# Designing a minibinder against a DUF1488 family protein

A single phenylalanine supplies the only aromatic ring in this binding site, among a few aliphatic side chains and many acidic ones. The target is a DUF1488 family protein from Sphingomonas psychrotolerans, or possibly one domain of it, and the binder has 80 residues. Everything said here about binding, structures and outcomes alike, comes from computed models rather than measurements.

Target sequence: MIPHWRPGMPNRLEIDQASVTDNDLTRQVEFTAELDGDEREFAVKYAVLKELSGDEPDEDALELFERFSDEIADICAEAALQRPSASVVIVDENDLE

Starting binder: QQQSSSSYKRKLRFLRQQLSALKAARAALRALAAKSGGGSKAIQAQLLSIRYQIRRIRRAMVHVYKREKAQKKKSKKKQQ

Modelled complex:
């Protein structure tokens, strides 16, 4: 059994759902999240939602974001750990690798 | 709630477990490569193989999602 979150993992991302905003102009979903007690700013590019779902995130980017929230939280936590000094962690399709 | 929804969750959990194992193997190989100044040809080949396997798992997860979405659309239309 390998849960998505387990007591040995120090980097569970807690997304502030009230902060989640679809930005169609920059083609990204923007949000604030807590990682180990620290608040961080994130932007998840539409390309990530497309890679996770196989669907274009036209009018349903927030639905896809919610549907894949476990995968997104994991990817964003890894990205934030790799970029500890970034003021906004911008996550794109290269972070799925 | 449909049993097909529960079936898709179990399949996704299995795929996530495989993905987690591949990420752990990748981390170990990256650490070994860093220790040896960039790693050997064999280590680099294994890292490329893991990249391919991760892409395969993510494509399988997309397939599961699309099947679940198609089933939900079918069930919703049948209710109306």
């Amino acid at each position: 059994m390998i849960p998505h979150w387990r007591p040995g993992m120090p980097n569970r991302l807690e997304i502030d759902q009230a902060s989640v905003t679809d930005n169609d102009l920059t083609r990204q979903v923007e949000f604030t999240a807590e990682l180990d007690g620290d608040e961080r700013e994130f932007a998840v590019k539409y390309a990530v939602l497309k890679e996770l779902s196989g669907d274009e995130p036209d009018e349903d980017a927030l639905e896809l974001f919610e549907r894949f929230s476990d995968e997104i939280a994991d990817i964003c936590a890894e990205a934030a750990l790799q970029r500890p000094s970034a003021s906004v962690v911008i996550v794109d399709e290269n972070d799925l690798e | 709630q449909q049993q097909s929804s529960s079936s898709y969750k179990r399949k996704l959990r299995f795929l996530r477990q495989q993905l987690s194992a591949l990420k752990a193997a990748r981390a170990a190989l990256r650490a070994l490569a860093a220790k040896s100044g960039g790693g050997s040809k064999a280590i680099q080949a294994q890292l490329l193989s893991i990249r391919y396997q991760i892409r395969r798992i993510r494509r399988a997860m997309v397939h599961v999602y699309k099947r679940e979405k198609a089933q939900k659309k079918k069930s919703k239309k049948k209710q109306q």

At the start, binder helix 1 reaches the target's Glu71, Glu78 and Glu97 through basic side chains. Helix 2 lies against the target's Leu52 to Asp55, the helix bearing Phe68, and the chain end at Leu96 and Glu97. Each variant makes one change to the binder and is compared with the parent, the best design so far.

## The Asp55 loop and the target's chain end

With p.Lys66Gln, in helix 2, the binder is predicted to bind better. The lysine forms a salt bridge with target Asp55, rests against Gly54 and hydrogen-bonds to its backbone. Glutamine instead hydrogen-bonds to Asp55 and the backbone of Ser53. A neutral amide can both donate and accept hydrogen bonds, which may suit this loop, especially as binder Lys69 already offers Asp55 a positive charge. This variant becomes the parent.

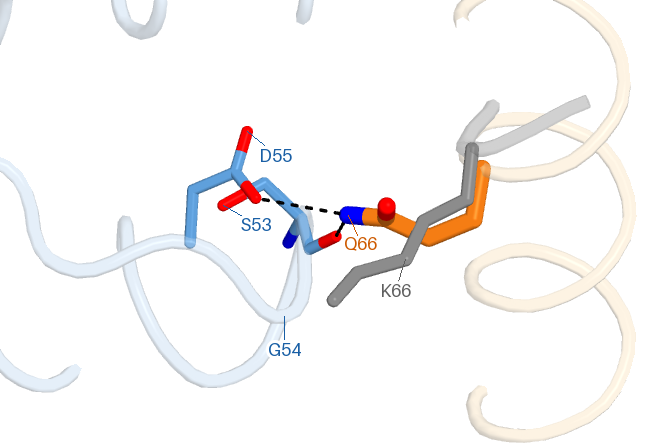
The p.Lys66Gln change beside target Ser53, Gly54 and Asp55, with the old side chain gray, the new one orange and target residues blue. Throughout, dashed lines are the polar contacts of just the one model drawn; some don't hold up in repeat predictions, and the text doesn't count them.

The helix 1 change p.Arg30His leaves predicted binding about the same. Arginine only grazes target Gln82, and histidine makes no lasting contact, so there seems little to lose here. The parent stays.

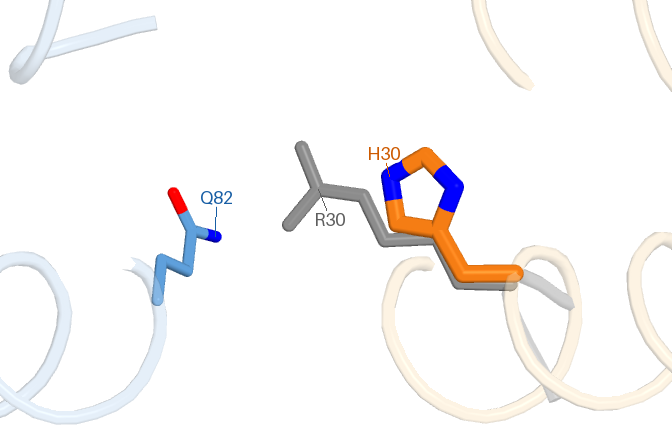
The p.Arg30His change with target Gln82.

One turn earlier, p.Arg26Tyr weakens predicted binding. The arginine pairs with target Glu78 and hydrogen-bonds to the backbone of Glu97, the last residue of the chain. Tyrosine holds on to neither, probably because a rigid, neutral ring is a poor substitute for a flexible cation in these acidic surroundings. Arg26 is kept.

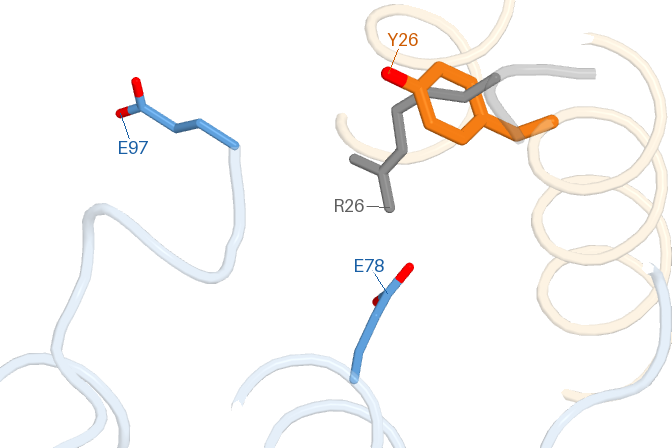
The p.Arg26Tyr change with target Glu78 and Glu97.

The variant p.Arg58Ile, in helix 2, is predicted to bind far worse. Arginine lies against target Leu96 and donates a hydrogen bond to its backbone. Isoleucine is shorter and has no side-chain donor, which may matter, but the variant cannot be placed reliably on the target, so its contacts are unknown. It is dropped.

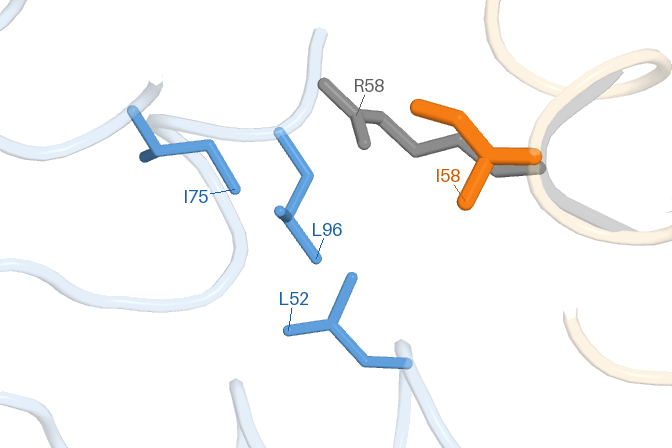
The p.Arg58Ile variant laid onto the parent's pose, with target Leu52, Ile75 and Leu96.

## The surface between Phe68 and Leu96

Predicted binding is much stronger with p.Leu12Phe, in helix 1. Leucine just brushes target Arg67, whereas phenylalanine packs against Phe68 and Glu71. The broad ring plausibly covers nonpolar surface that leucine leaves open. One turn along, binder Arg16 also gains packing on target Asp70 and Glu71 and a salt bridge with Asp74, and no longer sits near the like charge of Arg67. Phe12 joins Gln66 in the new parent.

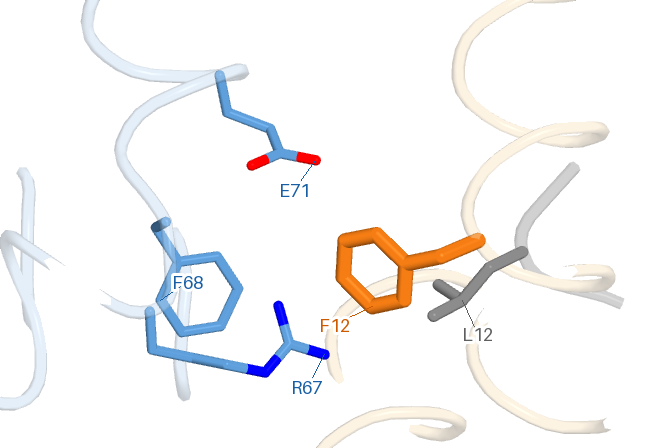
The p.Leu12Phe change with target Arg67, Phe68 and Glu71.

On helix 2, p.Met61Tyr gives weaker predicted binding. Methionine rests on target Glu71. Tyrosine lies on Phe68 instead, and binder Phe12 loses its own contact with that ring. The two binder aromatics appear to compete for one surface, and Met61 stays.

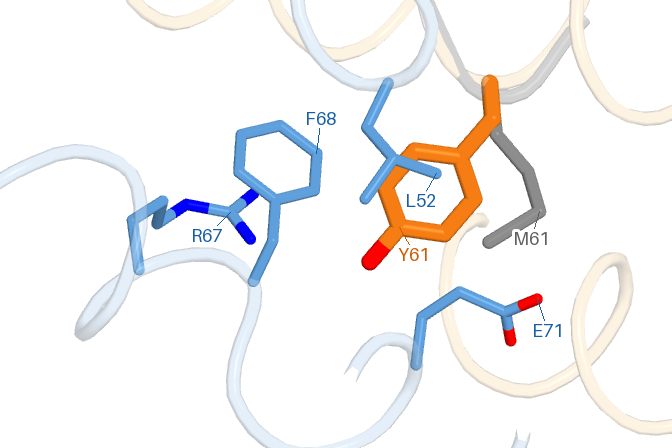
The p.Met61Tyr change with target Leu52, Arg67, Phe68 and Glu71.

With p.Arg58Asp, the design is predicted to bind much worse. No dependable pose emerges to compare with the arginine's packing and backbone hydrogen bond at target Leu96. A short, negative side chain is likely a poor match for this acidic region, and the change is discarded.

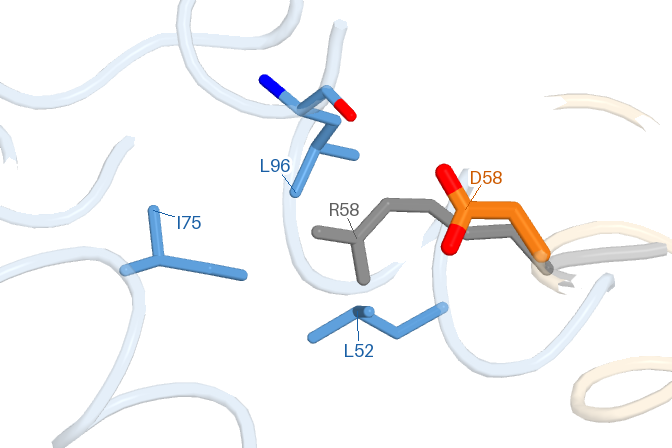
The p.Arg58Asp variant laid onto the parent's pose, with target Leu52, Ile75 and Leu96.

At the same position, p.Arg58Trp makes predicted binding far weaker. Tryptophan preserves both interactions with target Leu96 and adds packing on Leu52, Glu71 and Ile75, while binder Tyr65 loses a hydrogen bond to target Asp55. These contacts do not readily explain so large a loss. Isoleucine, aspartate and tryptophan all lack arginine's positive charge and flexible reach, so either could be what counts. The parent keeps Arg58.

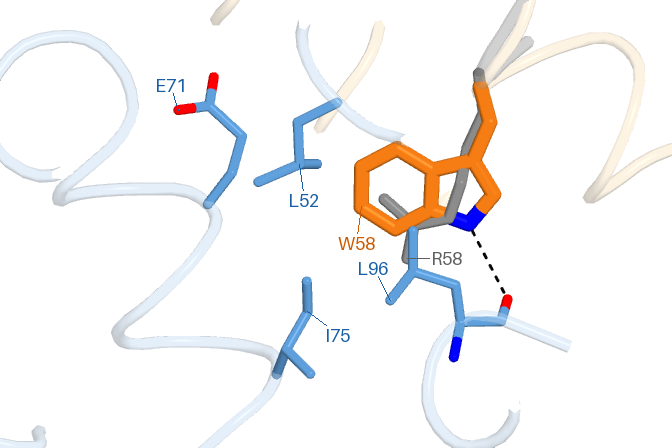
The p.Arg58Trp change with target Leu52, Glu71, Ile75 and Leu96.

The helix 1 variant p.Arg16Trp is predicted to bind better. Arginine forms salt bridges with target Glu71 and Asp74, packs on Asp70 and Glu71, and hydrogen-bonds to the Asp70 backbone. Tryptophan packs against Leu52, Glu71, Asp74, Ile75 and Leu96 and hydrogen-bonds to Asp74. An indole seems well suited here, since it can cover a hydrophobic patch while offering its NH to an acid at the rim.

The binder also shifts. Its Lys9, Phe12 and Arg13 gain packing on target Arg67, Leu52 and Asp70, respectively. Binder Lys23 and Arg26 give up salt bridges with target Glu78, and binder Arg58 loses its hydrogen bond to target Leu96. The gain may therefore reflect the whole new arrangement. This variant is now the parent.

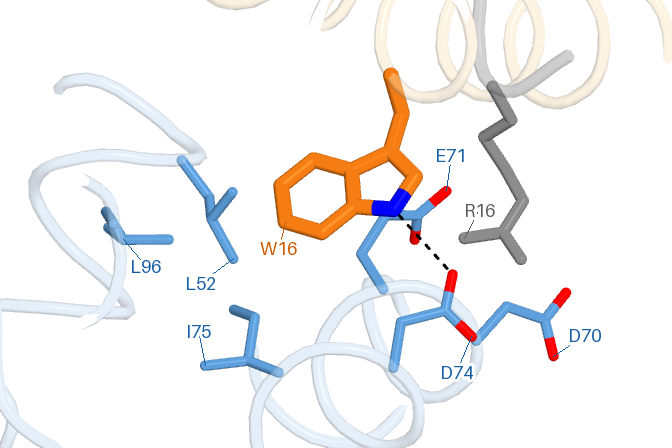
The p.Arg16Trp change with target Leu52, Asp70, Glu71, Asp74, Ile75 and Leu96.

## Helix 2 across the site

Predicted binding falls sharply with p.Tyr65His. Tyrosine lies against target Ser53, Leu64, Arg67 and Phe68. Histidine keeps the packing on Ser53 and Phe68 and hydrogen-bonds to Asp55 and Arg67, but no longer covers Leu64. The binder moves, and its Phe12 comes away from target Leu52 and Glu71. The smaller, more polar ring apparently cannot fill this space well enough to hold the pose, so Tyr65 remains.

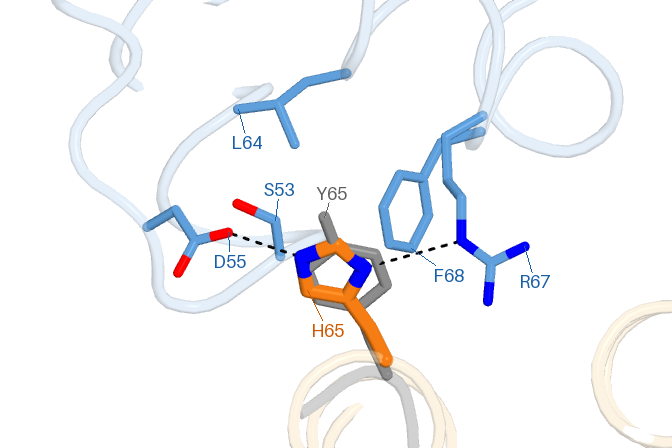
The p.Tyr65His change with target Ser53, Asp55, Leu64, Arg67 and Phe68.

Made in the present parent, p.Arg58Ile is predicted to bind far worse. The arginine now forms a salt bridge with target Glu51, which isoleucine cannot do, and again the variant has no trustworthy placement. Arginine seems valuable in both poses, perhaps because it can reach different oxygen partners. It is retained.

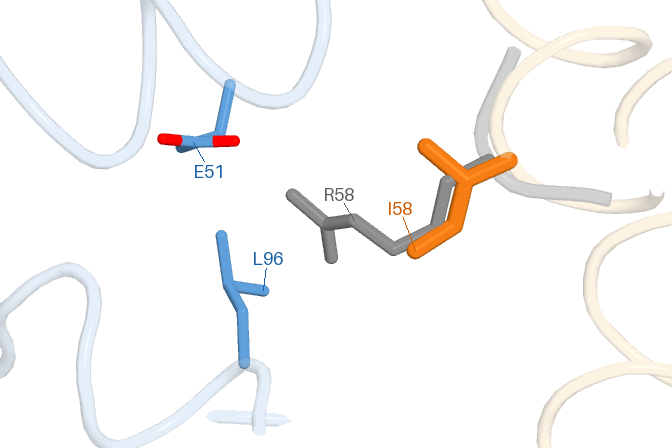
The p.Arg58Ile variant laid onto the parent's pose, with target Glu51 and Leu96.

## Along helix 1

In this parent, p.Arg30His makes no appreciable difference to predicted binding. Neither side chain keeps a contact with the target, consistent with a position outside the interface. The change is not adopted.

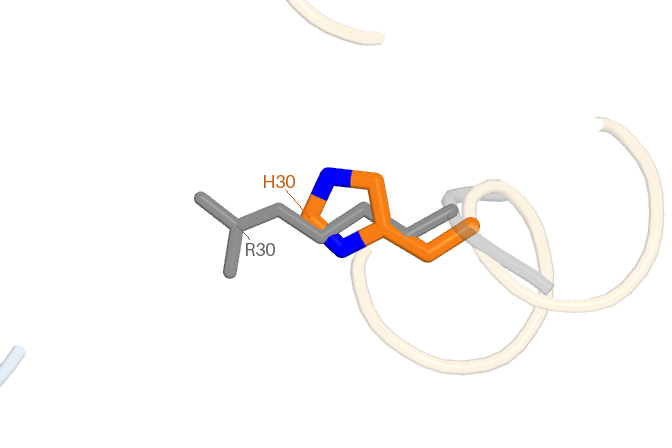
The p.Arg30His change, with no target residue close enough to be drawn.

Predicted binding holds about level with p.Ser20Arg. Serine has no stable contact, while arginine lies against target Asp74 and forms salt bridges with Asp74 and Glu78. Exposed ion pairs often repay little more than the cost of shedding water and ordering a long side chain, which could be the case here. Ser20 stays.

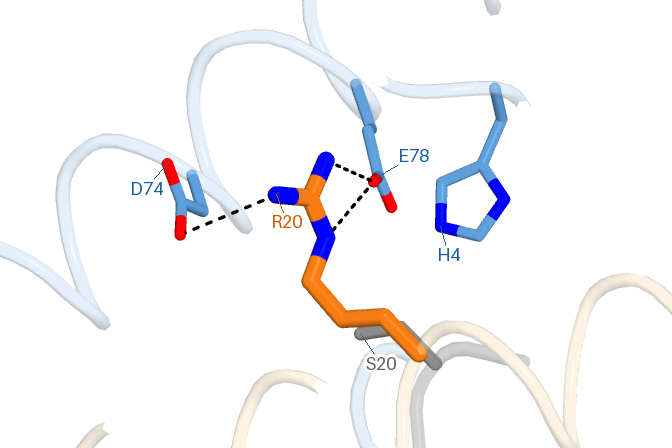
The p.Ser20Arg change with target His4, Asp74 and Glu78.

The variant p.Lys9Arg is predicted to bind about as well as the parent. Both side chains pack against target Arg67, although arginine also brings its positive charge close to that residue's own. The shared packing may be what matters, and Lys9 is left in place.

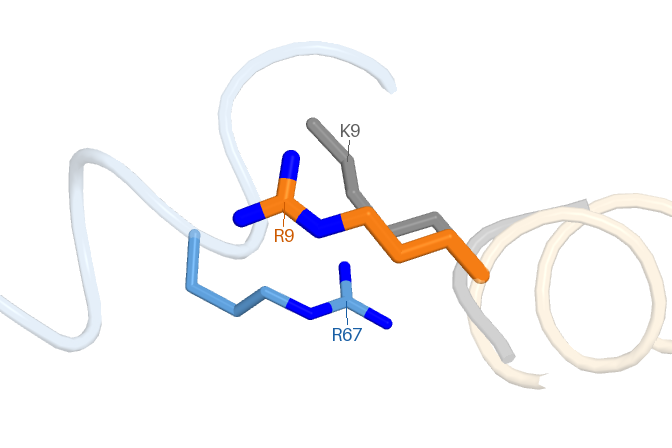
The p.Lys9Arg change with target Arg67.

## The Leu64 side and the Glu97 side

Back on helix 2, p.Tyr65Val leads to much weaker predicted binding. The tyrosine spans target Ser53, Leu64, Arg67 and Phe68, and with valine the models settle on no reliable pose. Valine is small and tends to disfavor helices. Together with histidine, it suggests that this position needs a large ring, and the parent is unchanged.

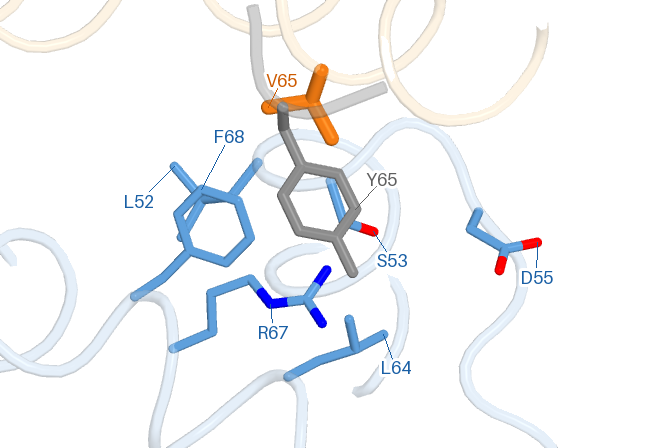
The p.Tyr65Val variant with target Leu52, Ser53, Asp55, Leu64, Arg67 and Phe68.

In helix 1, p.Arg26Gln is predicted to bind much worse. Arginine hydrogen-bonds to the backbone of target Glu97, while glutamine finds no lasting partner. Binder Lys23 picks up a bond to that backbone, but binder Trp16 loses its packing on target Asp74. Since tyrosine also lost contact here, the acidic chain end seems to call for a long, positively charged donor. Arg26 is retained.

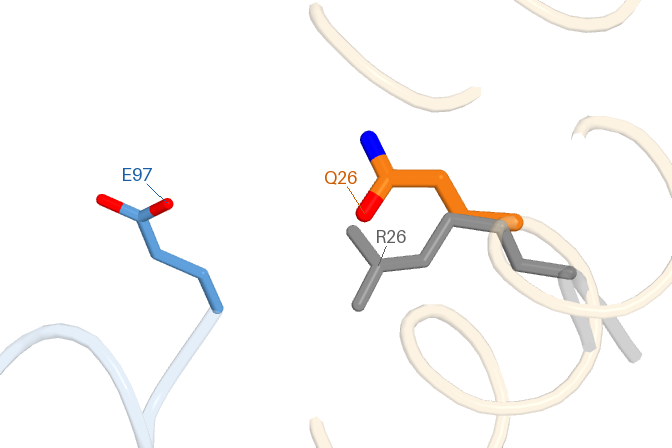
The p.Arg26Gln change with target Glu97.

A large drop in predicted binding follows p.Lys23Val. Lysine hydrogen-bonds to the backbone of target Leu96 and lies along Glu97, whereas valine only skims Glu78. The pose moves, and binder Lys9, Phe12 and Arg13 lose the packing they gained when Trp16 arrived. Lysine may thus help hold the whole helix in position from one end. It stays.

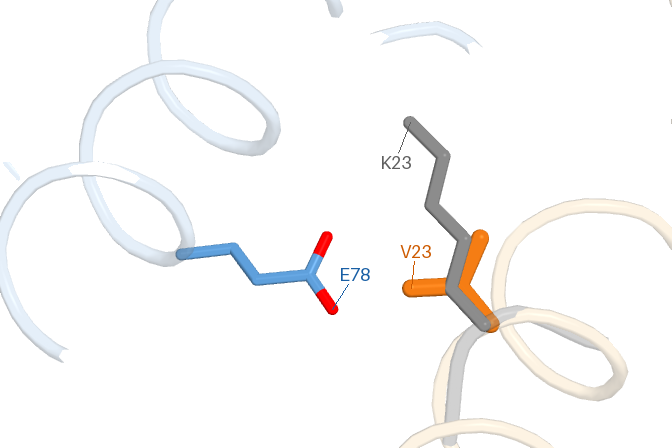
The p.Lys23Val change with target Glu78, the parent binder laid onto the variant's pose.

## Contacts at Asp55 and Phe68

With p.Lys69Arg, in helix 2, predicted binding is essentially unchanged. Both residues form a salt bridge with target Asp55, so either cation appears to serve. The parent keeps its lysine.

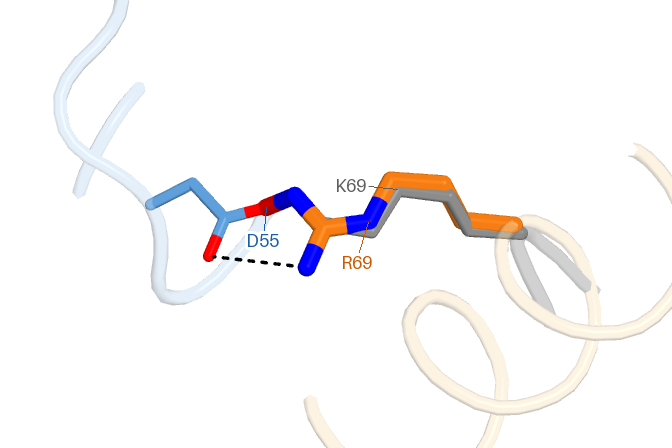
The p.Lys69Arg change with target Asp55.

The helix 1 variant p.Phe12Trp is predicted to bind far worse. Phenylalanine fits against target Leu52, Phe68 and Glu71, and tryptophan keeps only Phe68 and Glu71. The binder shifts, taking its Lys9 off target Arg67 and its Arg13 away from target Asp70 and Glu71. The larger ring probably does not fit the parent's arrangement, and Phe12 is kept.

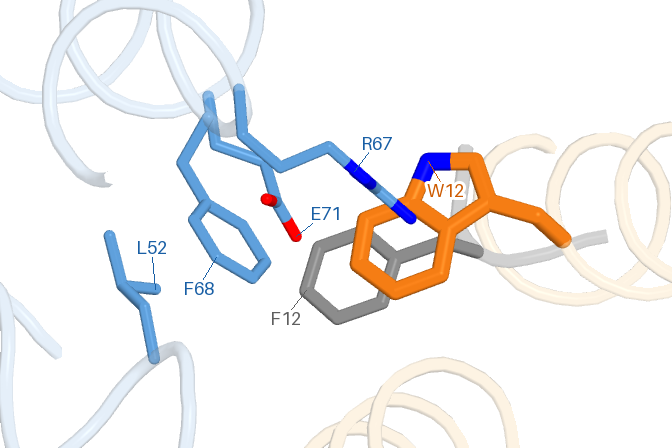
The p.Phe12Trp change with target Leu52, Arg67, Phe68 and Glu71.

## What the target asks of a binder

The best design carries p.Leu12Phe, p.Arg16Trp and p.Lys66Gln. Its interface is modelled with confidence, and it is predicted to bind far better than the starting binder.

Final binder: QQQSSSSYKRKFRFLWQQLSALKAARAALRALAAKSGGGSKAIQAQLLSIRYQIRRIRRAMVHVYQREKAQKKKSKKKQQ

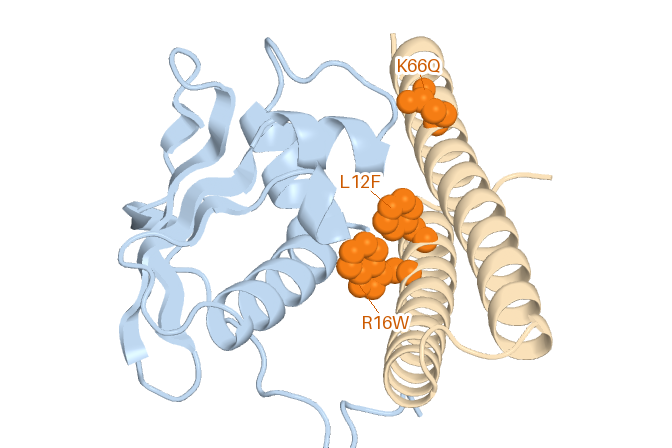
The whole final complex, with the target pale blue, the binder pale orange and the side chains that differ from the start as orange spheres.

The predictions favor an aromatic center with each ring matched to its place. Binder position 12 prefers phenylalanine, against target Leu52 and Phe68, over either leucine or tryptophan. Position 16 prefers tryptophan, covering target Leu52, Ile75 and Leu96 while bonding to Asp74. Position 65 prefers tyrosine, reaching from target Ser53 to Leu64 and Phe68.

Around this center, the models favor long, basic side chains on the binder: Lys23 and Arg26 at the target's chain end, and Arg58 at target Glu51. At the target's Asp55 loop they favor glutamine at binder position 66 and accept lysine or arginine at 69. Binder positions 9, 20 and 30 tolerate the changes tried, without a gain.

The predictions argue against shrinking binder Tyr65, crowding the target's Phe68 with a tyrosine at binder position 61, and removing the basic side chains at binder positions 23, 26 or 58. Added contacts alone are a poor guide: tryptophan touches much the same target patch from position 16 as from position 58, yet predicted binding improves only from position 16.